User: An arginine juts from a loop at this site on a K Homology domain-containing protein from the DPANN group. How does the starting minibinder meet it?

Target: MAIINMQTMRYINLLDKASHVKTSKCFVYNNTIIFAVPKDKVSKAIGPSAVNIKKLQEKLGKKVRIISQVNDKYDAGRFIGDVVSPVRFKSVEVSDGMVIITAGSNQSKASLIGRNKRRLIELSKIIKDTFSIEVKVV

Starting binder: QDLPFEFESEKEEDEVWDIFIDNFGMLDNEIIAFMFALKNKFGPERAKEIVEQMRKAVAEEKAAQ

Predicted structure:
């Protein structure tokens, strides 16, 4: 279970207030606040014409994205794709204790790692919090 | 660093990153994609010249304010 700090709790409460969708899964990736919600709640969280997203972005001054939550490490590939979007990669392999992302190009690898490894550090924490496993980009 | 150019120093590379973040509001992946597009289109030497021209233009615009 991820530790929720005061700022994350504020974000979660604002989503609930704007959309009536509750989640405890909220993290920041690439200066974007990402909420992971149950698949059947994604449309409600976004709202018609993305009204809830627009409200949150205006109030918070940051990009906001809604993605589907996952419960199984075998869905890690789709979850990683959602988190790092629009960055693309070739494949994901999941094993005990490790997720290996094959970038497939120098550009994708650079984008997944980021300036001063910042994207990799963010992604590693998100995956560790979600699945209790490590991440490697090749 | 994973940028497709070699810089003389980490300070020079940081200045390039900051130009795109501070003056164009770009995210890491957008900056990386742009830099790779320049390199692929024009080669590494010409791409670096273009980035330097952008840096000088930003500096001149700020000095005129």
């Amino acid at each position: 279970m991820a530790i929720i700090n005061m700022q994350t709790m504020r974000y979660i409460n604002l989503l609930d207030k704007a959309s009536h969708v509750k989640t405890s899964k909220c993290f920041v990736y690439n200066n974007t606040i990402i909420f992971a919600v149950p698949k059947d709640k994604v449309s409600k969280a976004i709202g018609p014409s993305a009204v809830n997203i627009k409200k949150l972005q205006e109030k918070l001054g940051k990009k906001v994205r809604i993605i589907s939550q996952v419960n199984d490490k075998y869905d890690a590939g789709r979850f990683i794709g959602d988190v790092v979007s629009p960055v693309r990669f070739k494949s994901v392999e999941v094993s005990d204790g490790m997720v290996i992302i094959t970038a497939g190009s120098n550009q994708s690898k650079a984008s997944l790692i980021g300036r001063n490894k910042r994207r990799l550090i963010e992604l590693s924490k998100i995956i560790k919090d979600t699945f209790s496993i490590e991440v490697k980009v090749v | 660093q994973d940028l497709p150019f070699e810089f003389e120093s980490e300070k020079e590379e940081d200045e390039v990153w900051d130009i795109f973040i501070d003056n164009f509001g770009m995210l890491d992946n957008e900056i990386i994609a742009f830099m790779f597009a320049l390199k692929n289109k024009f080669g590494p030497e010409r791409a670096k010249e273009i980035v330097e021209q952008m840096r000088k233009a930003v500096a001149e615009e700020k000095a005129a304010q």

Advisor: That is target Arg115. Binder Asp14 and Asp18 form salt bridges with it, Trp17 lies against it, and Asp28 hydrogen-bonds to its backbone. All structures and outcomes here are computed, not measured.

User: Are serine in place of binder Asp28 and histidine in place of Ile32 together expected to enhance or reduce affinity?

Advisor: They are expected to reduce it. In helix 2, Asp28 normally pairs with target Arg119, and Ile32 rests on target Ala110. The variant cannot be placed reliably, and neither change can be blamed alone.

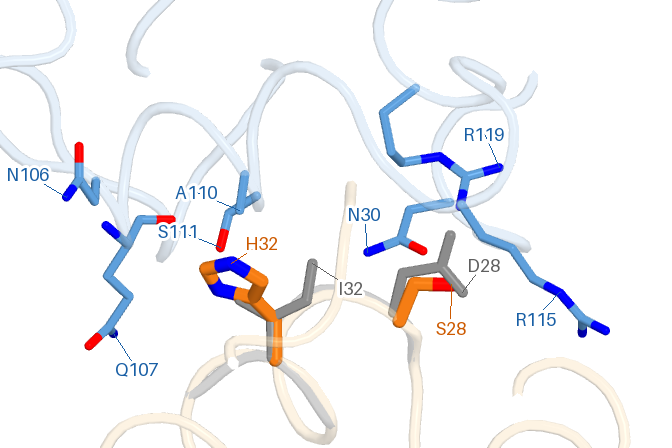
Ser28 and His32 overlaid on the earlier pose near target Ala110, Arg115 and Arg119, with old side chains gray, new ones orange and target residues blue. Each close-up shows one of several predicted models, with close polar atoms joined by dashes; the text follows the consensus of the predictions, so the two can differ.

User: Is lysine in place of Leu27, with phenylalanine in place of Ile32, an upgrade or a downgrade?

Advisor: A predicted downgrade, with no dependable pose. Loop residue Leu27 grazes target Asn30, Asn31 and Lys63. Lysine might repel Lys63, while phenylalanine might crowd Ala110.

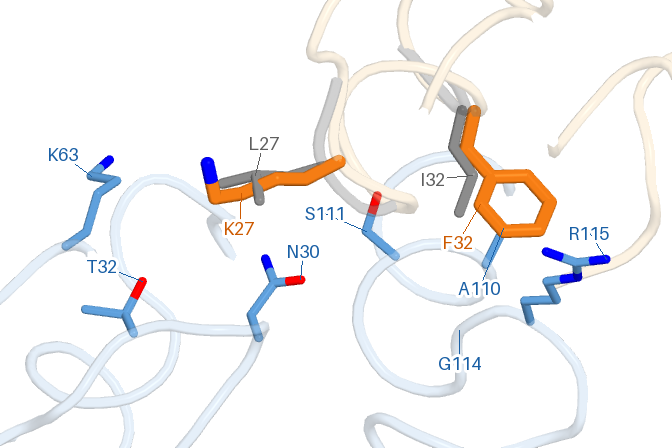
Lys27 and Phe32 overlaid on the earlier pose near target Asn30, Lys63 and Ala110.

User: Does tyrosine in place of Asp28, with valine in place of Ile32, improve on the incumbent, the best design so far?

Advisor: No, it is a predicted setback, and its placement is uncertain. Tyrosine removes the charge facing target Arg119, and valine offers Ala110 less surface.

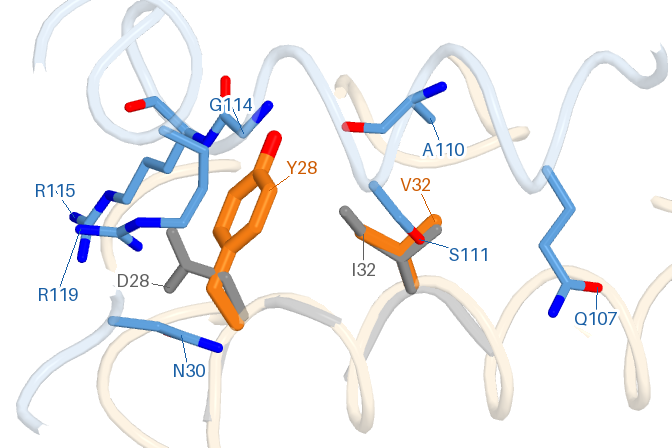
Tyr28 and Val32 overlaid on the earlier pose near target Ala110, Arg115 and Arg119.

User: Does threonine in place of Asp14 keep, gain or lose binding?

Advisor: It is expected to lose binding. No clear pose emerges, but neutral threonine cannot supply this helix 1 salt bridge to target Arg115.

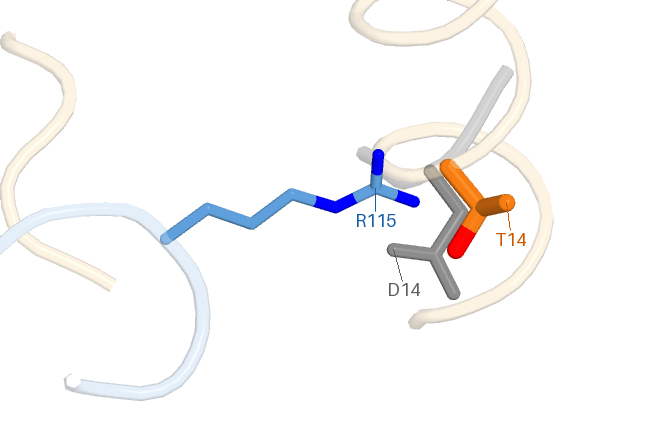
Threonine in place of Asp14, beside target Arg115.

User: Is isoleucine in place of Asp2 affinity-enhancing or affinity-reducing?

Advisor: Strongly enhancing, by prediction, and it becomes the incumbent. In the binder's opening loop, aspartate touches only target Ala110, whereas isoleucine also reaches Ile113 and Gly114. A hydrocarbon side chain probably suits this nonpolar patch better than a charge does.

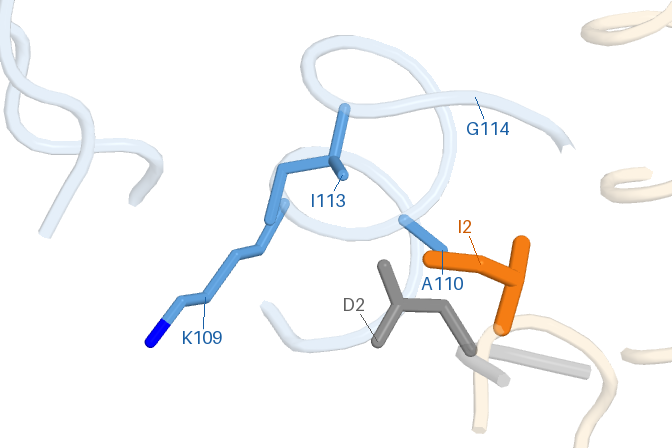
Isoleucine in place of Asp2, beside target Ala110, Ile113 and Gly114.

User: With Ile2 carried forward, is tryptophan in place of Phe36 an upgrade or a downgrade?

Advisor: A large predicted downgrade. Both rings sit against target Asn106 and Gln107 from helix 2, so the contacts do not explain it. Tryptophan may be too bulky.

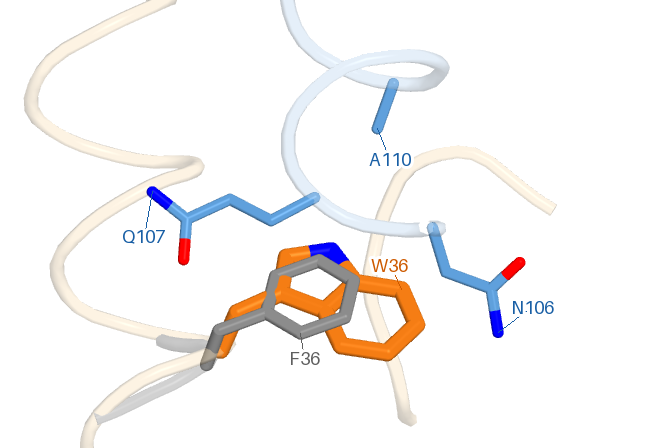
Tryptophan in place of Phe36, beside target Asn106 and Gln107.

User: Is asparagine in place of Asp22 an improvement?

Advisor: No, it is predicted to be roughly equal, and the incumbent stays. Neither residue at this helix 1 position touches the target consistently.

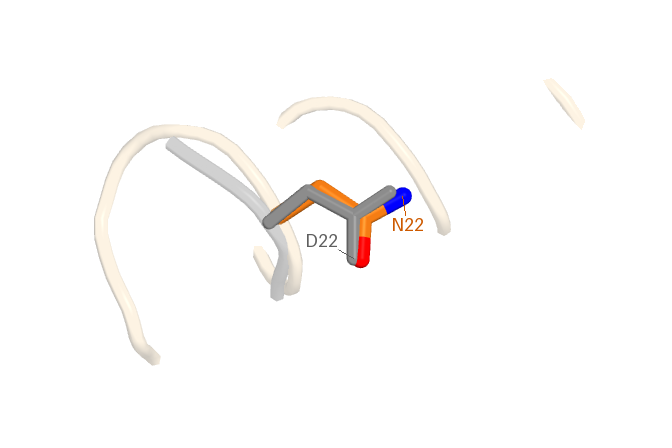
Asparagine in place of Asp22, with no target residue near enough to draw.

User: Does asparagine in place of Ile32 keep, gain or lose binding?

Advisor: It is expected to lose a great deal. Isoleucine covers target Ala110, while the variant has no reliable pose. A polar amide is probably a poor partner for alanine's methyl group.

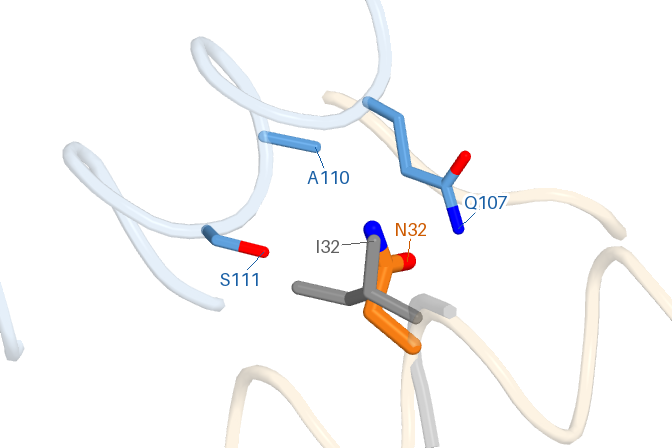
Asparagine in place of Ile32, beside target Gln107, Ala110 and Ser111.

User: Does tyrosine in place of Asp28, on its own, enhance or reduce affinity?

Advisor: It is expected to reduce it sharply, leaving the placement uncertain. Aspartate engages both the target's Arg115 backbone and Arg119, which suggests a need for a compact acid here.

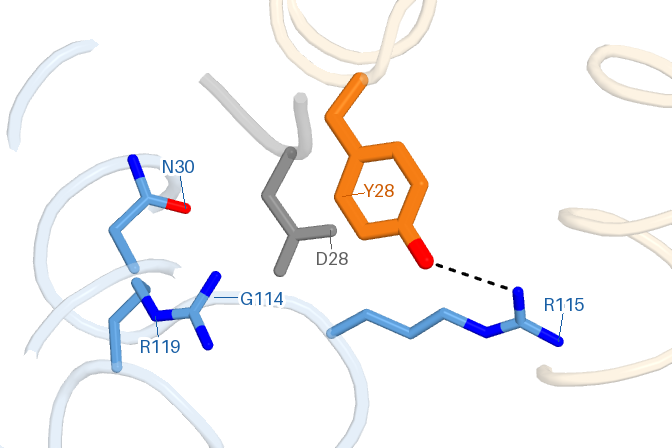
Tyrosine in place of Asp28, beside target Arg115 and Arg119.

User: Is asparagine in place of Asp14, with isoleucine in place of Leu27, an upgrade or a downgrade?

Advisor: A large predicted downgrade. The salt bridge to target Arg115 becomes a hydrogen bond. Leu27 leans on target Asn30 in the incumbent, but isoleucine only brushes it, and binder Asn29 loses target Asn30 and Val87. This step cannot separate the two changes.

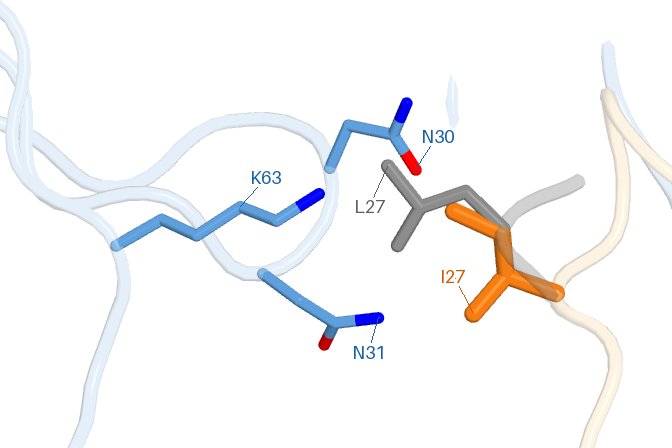
Isoleucine in place of Leu27, beside target Asn30, Asn31 and Lys63.

User: Does arginine in place of Phe36 improve on the incumbent?

Advisor: No, it is predicted to be far worse, with no trustworthy pose. The ring against target Asn106 and Gln107 gives way to a flexible cation, probably unwelcome at an arginine-rich site.

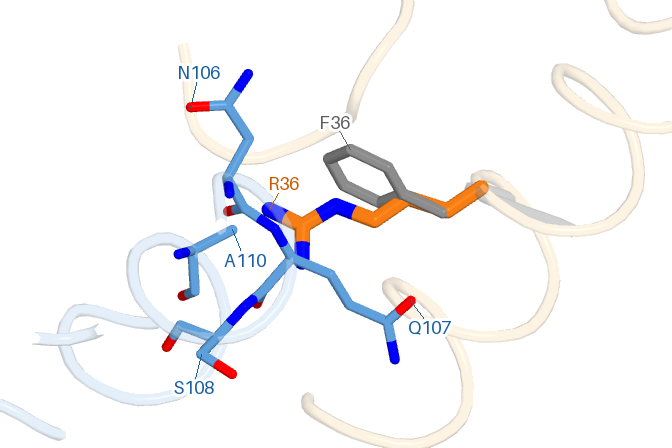
Arg36 overlaid on the earlier pose near target Asn106 and Gln107.

User: Does phenylalanine in place of Trp17 keep, gain or lose binding?

Advisor: A heavy loss is expected. The smaller helix 1 ring still meets target Arg115, and binder Glu10 and Glu13 gain contacts around Arg115 and Asn116. However, binder Asp18 loses its salt bridge, Ile2 leaves target Gly114, and Asn29 loses its hydrogen bond to target Asn30. Tryptophan may keep the wider interface aligned.

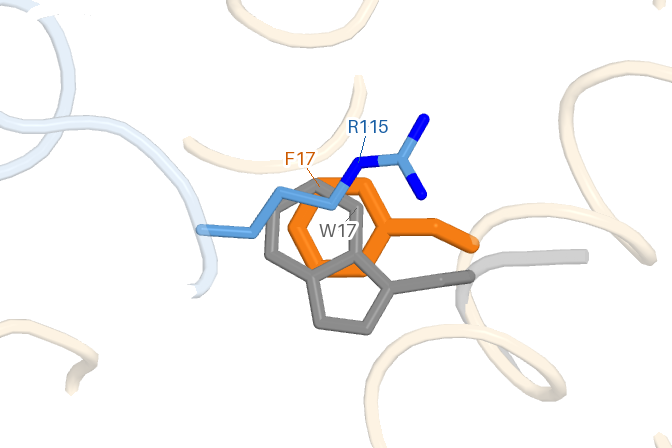
Phenylalanine in place of Trp17, beside target Arg115.

User: Is glutamate in place of Ile21 affinity-enhancing or affinity-reducing?

Advisor: It is expected to be enhancing, and is carried forward. From helix 1, isoleucine hardly reaches target Arg115, whereas glutamate forms salt bridges with Arg115 and Arg118. Binder Asp28 also gains a bridge to Arg118, and Asp14 a backbone hydrogen bond to Arg115. Better charge matching is the likely reason.

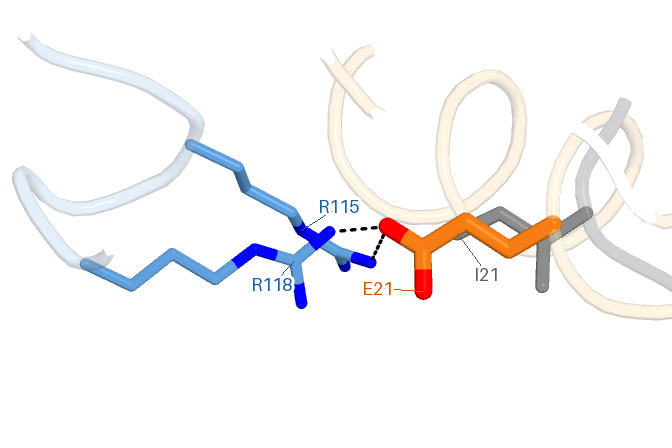
Glutamate in place of Ile21, beside target Arg115 and Arg118.

User: Is alanine in place of Glu12, with tyrosine in place of Phe36, an upgrade or a downgrade?

Advisor: A predicted upgrade, so both join the incumbent. Position 12 in helix 1 has no lasting target contact either way, and tyrosine meets target Asn106 and Gln107 as phenylalanine does. The contacts leave the gain unexplained, and neither change earns sole credit.

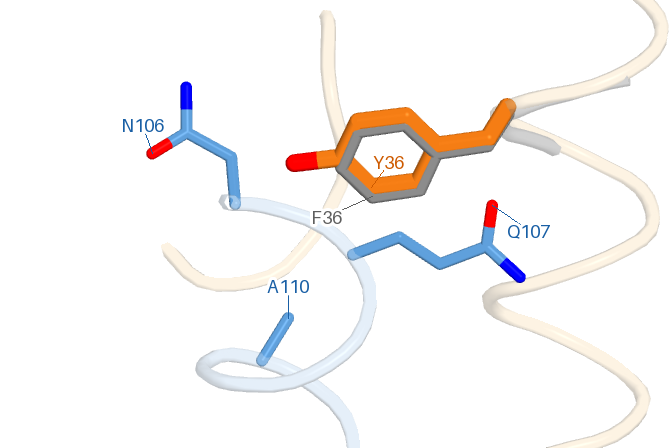
Tyrosine in place of Phe36, beside target Asn106 and Gln107.

User: Is isoleucine in place of Leu27, by itself, an improvement?

Advisor: No, it is a predicted setback. Packing against target Asn30 dwindles to a graze, and binder Asn29 again loses its hydrogen bond there. Branching closer to the backbone seems to fit less well.

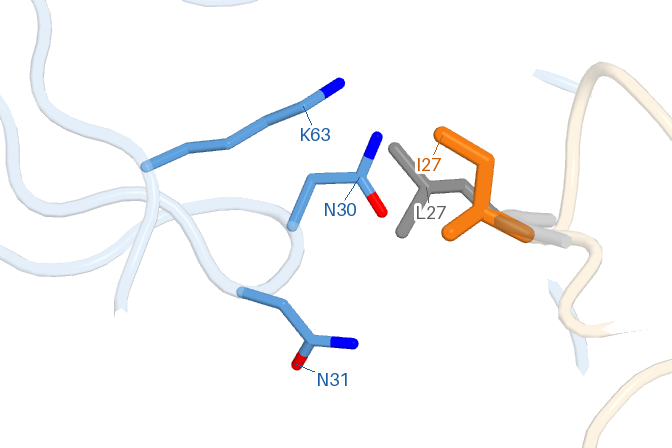
Isoleucine in place of Leu27, beside target Asn30, Asn31 and Lys63.

User: Does proline in place of Asp18 keep, gain or lose binding?

Advisor: A large loss is expected. The salt bridge to target Arg115 disappears with no stable contact replacing it. Proline, lacking a backbone amide hydrogen, may also distort helix 1.

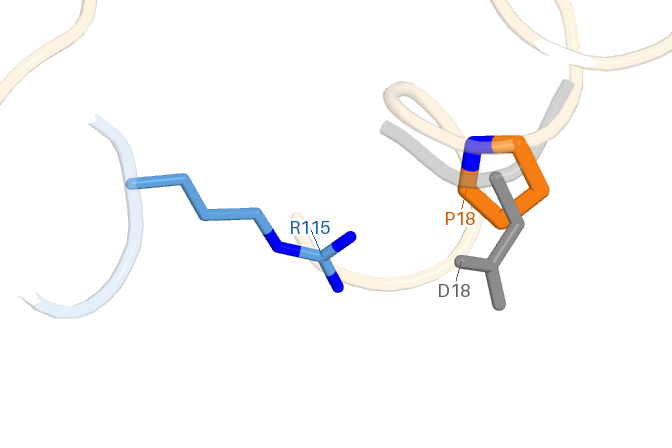
Proline in place of Asp18, beside target Arg115.

User: Does aspartate in place of Glu21 enhance or reduce affinity?

Advisor: It is expected to reduce it. The bridges to target Arg115 and Arg118 vanish, as does the packing of binder Leu27 on target Asn30 and binder Asp28 on target Arg119. Aspartate keeps the charge but, one carbon shorter, apparently cannot reach.

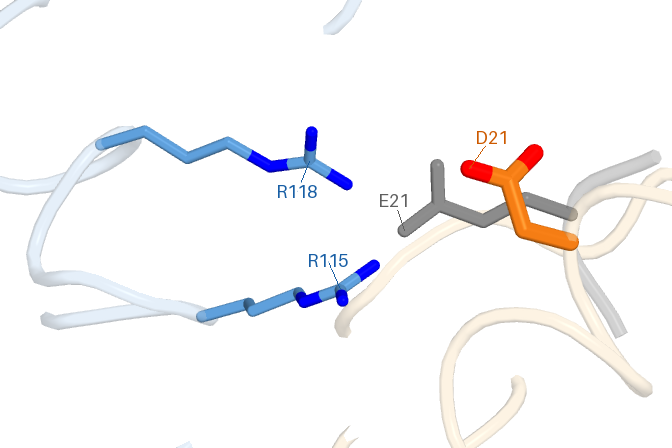
Aspartate in place of Glu21, beside target Arg115 and Arg118.

User: Which design is best overall?

Advisor: The one carrying Ile2, Ala12, Glu21 and Tyr36. It is predicted to be far better than the start, with a confidently modelled interface.

Final binder: QILPFEFESEKAEDEVWDIFEDNFGMLDNEIIAFMYALKNKFGPERAKEIVEQMRKAVAEEKAAQ

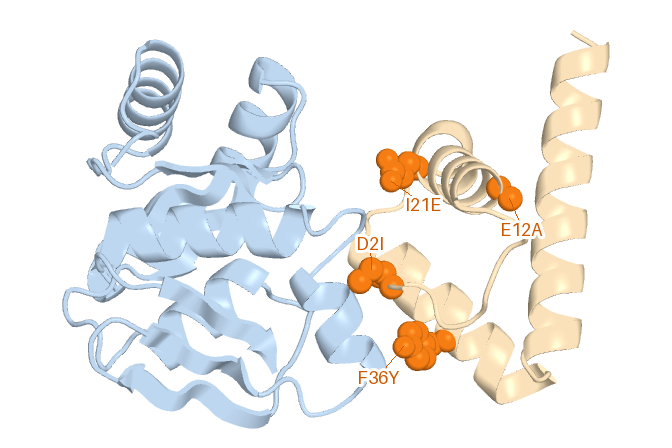
The final complex, with the target pale blue, the binder pale orange and changed side chains as orange spheres.

User: What does this target want from a binder?

Advisor: The predictions favor acids around target Arg115, Arg118 and Arg119: aspartates at binder positions 14, 18 and 28, and the longer glutamate at 21, with Trp17 alongside. They favor binder isoleucines at 2 and 32 over the patch around target Ala110, and binder Leu27 and Asn29 against target Asn30. Position 36 suits a single aromatic ring, tyrosine in the best design, facing target Asn106 and Gln107.

They disfavor neutralizing those acids, proline at 18, a polar residue at 32, and tryptophan or arginine at 36. Even conservative changes at 17, 21 and 27 fare worse, so shape and reach appear to matter alongside charge.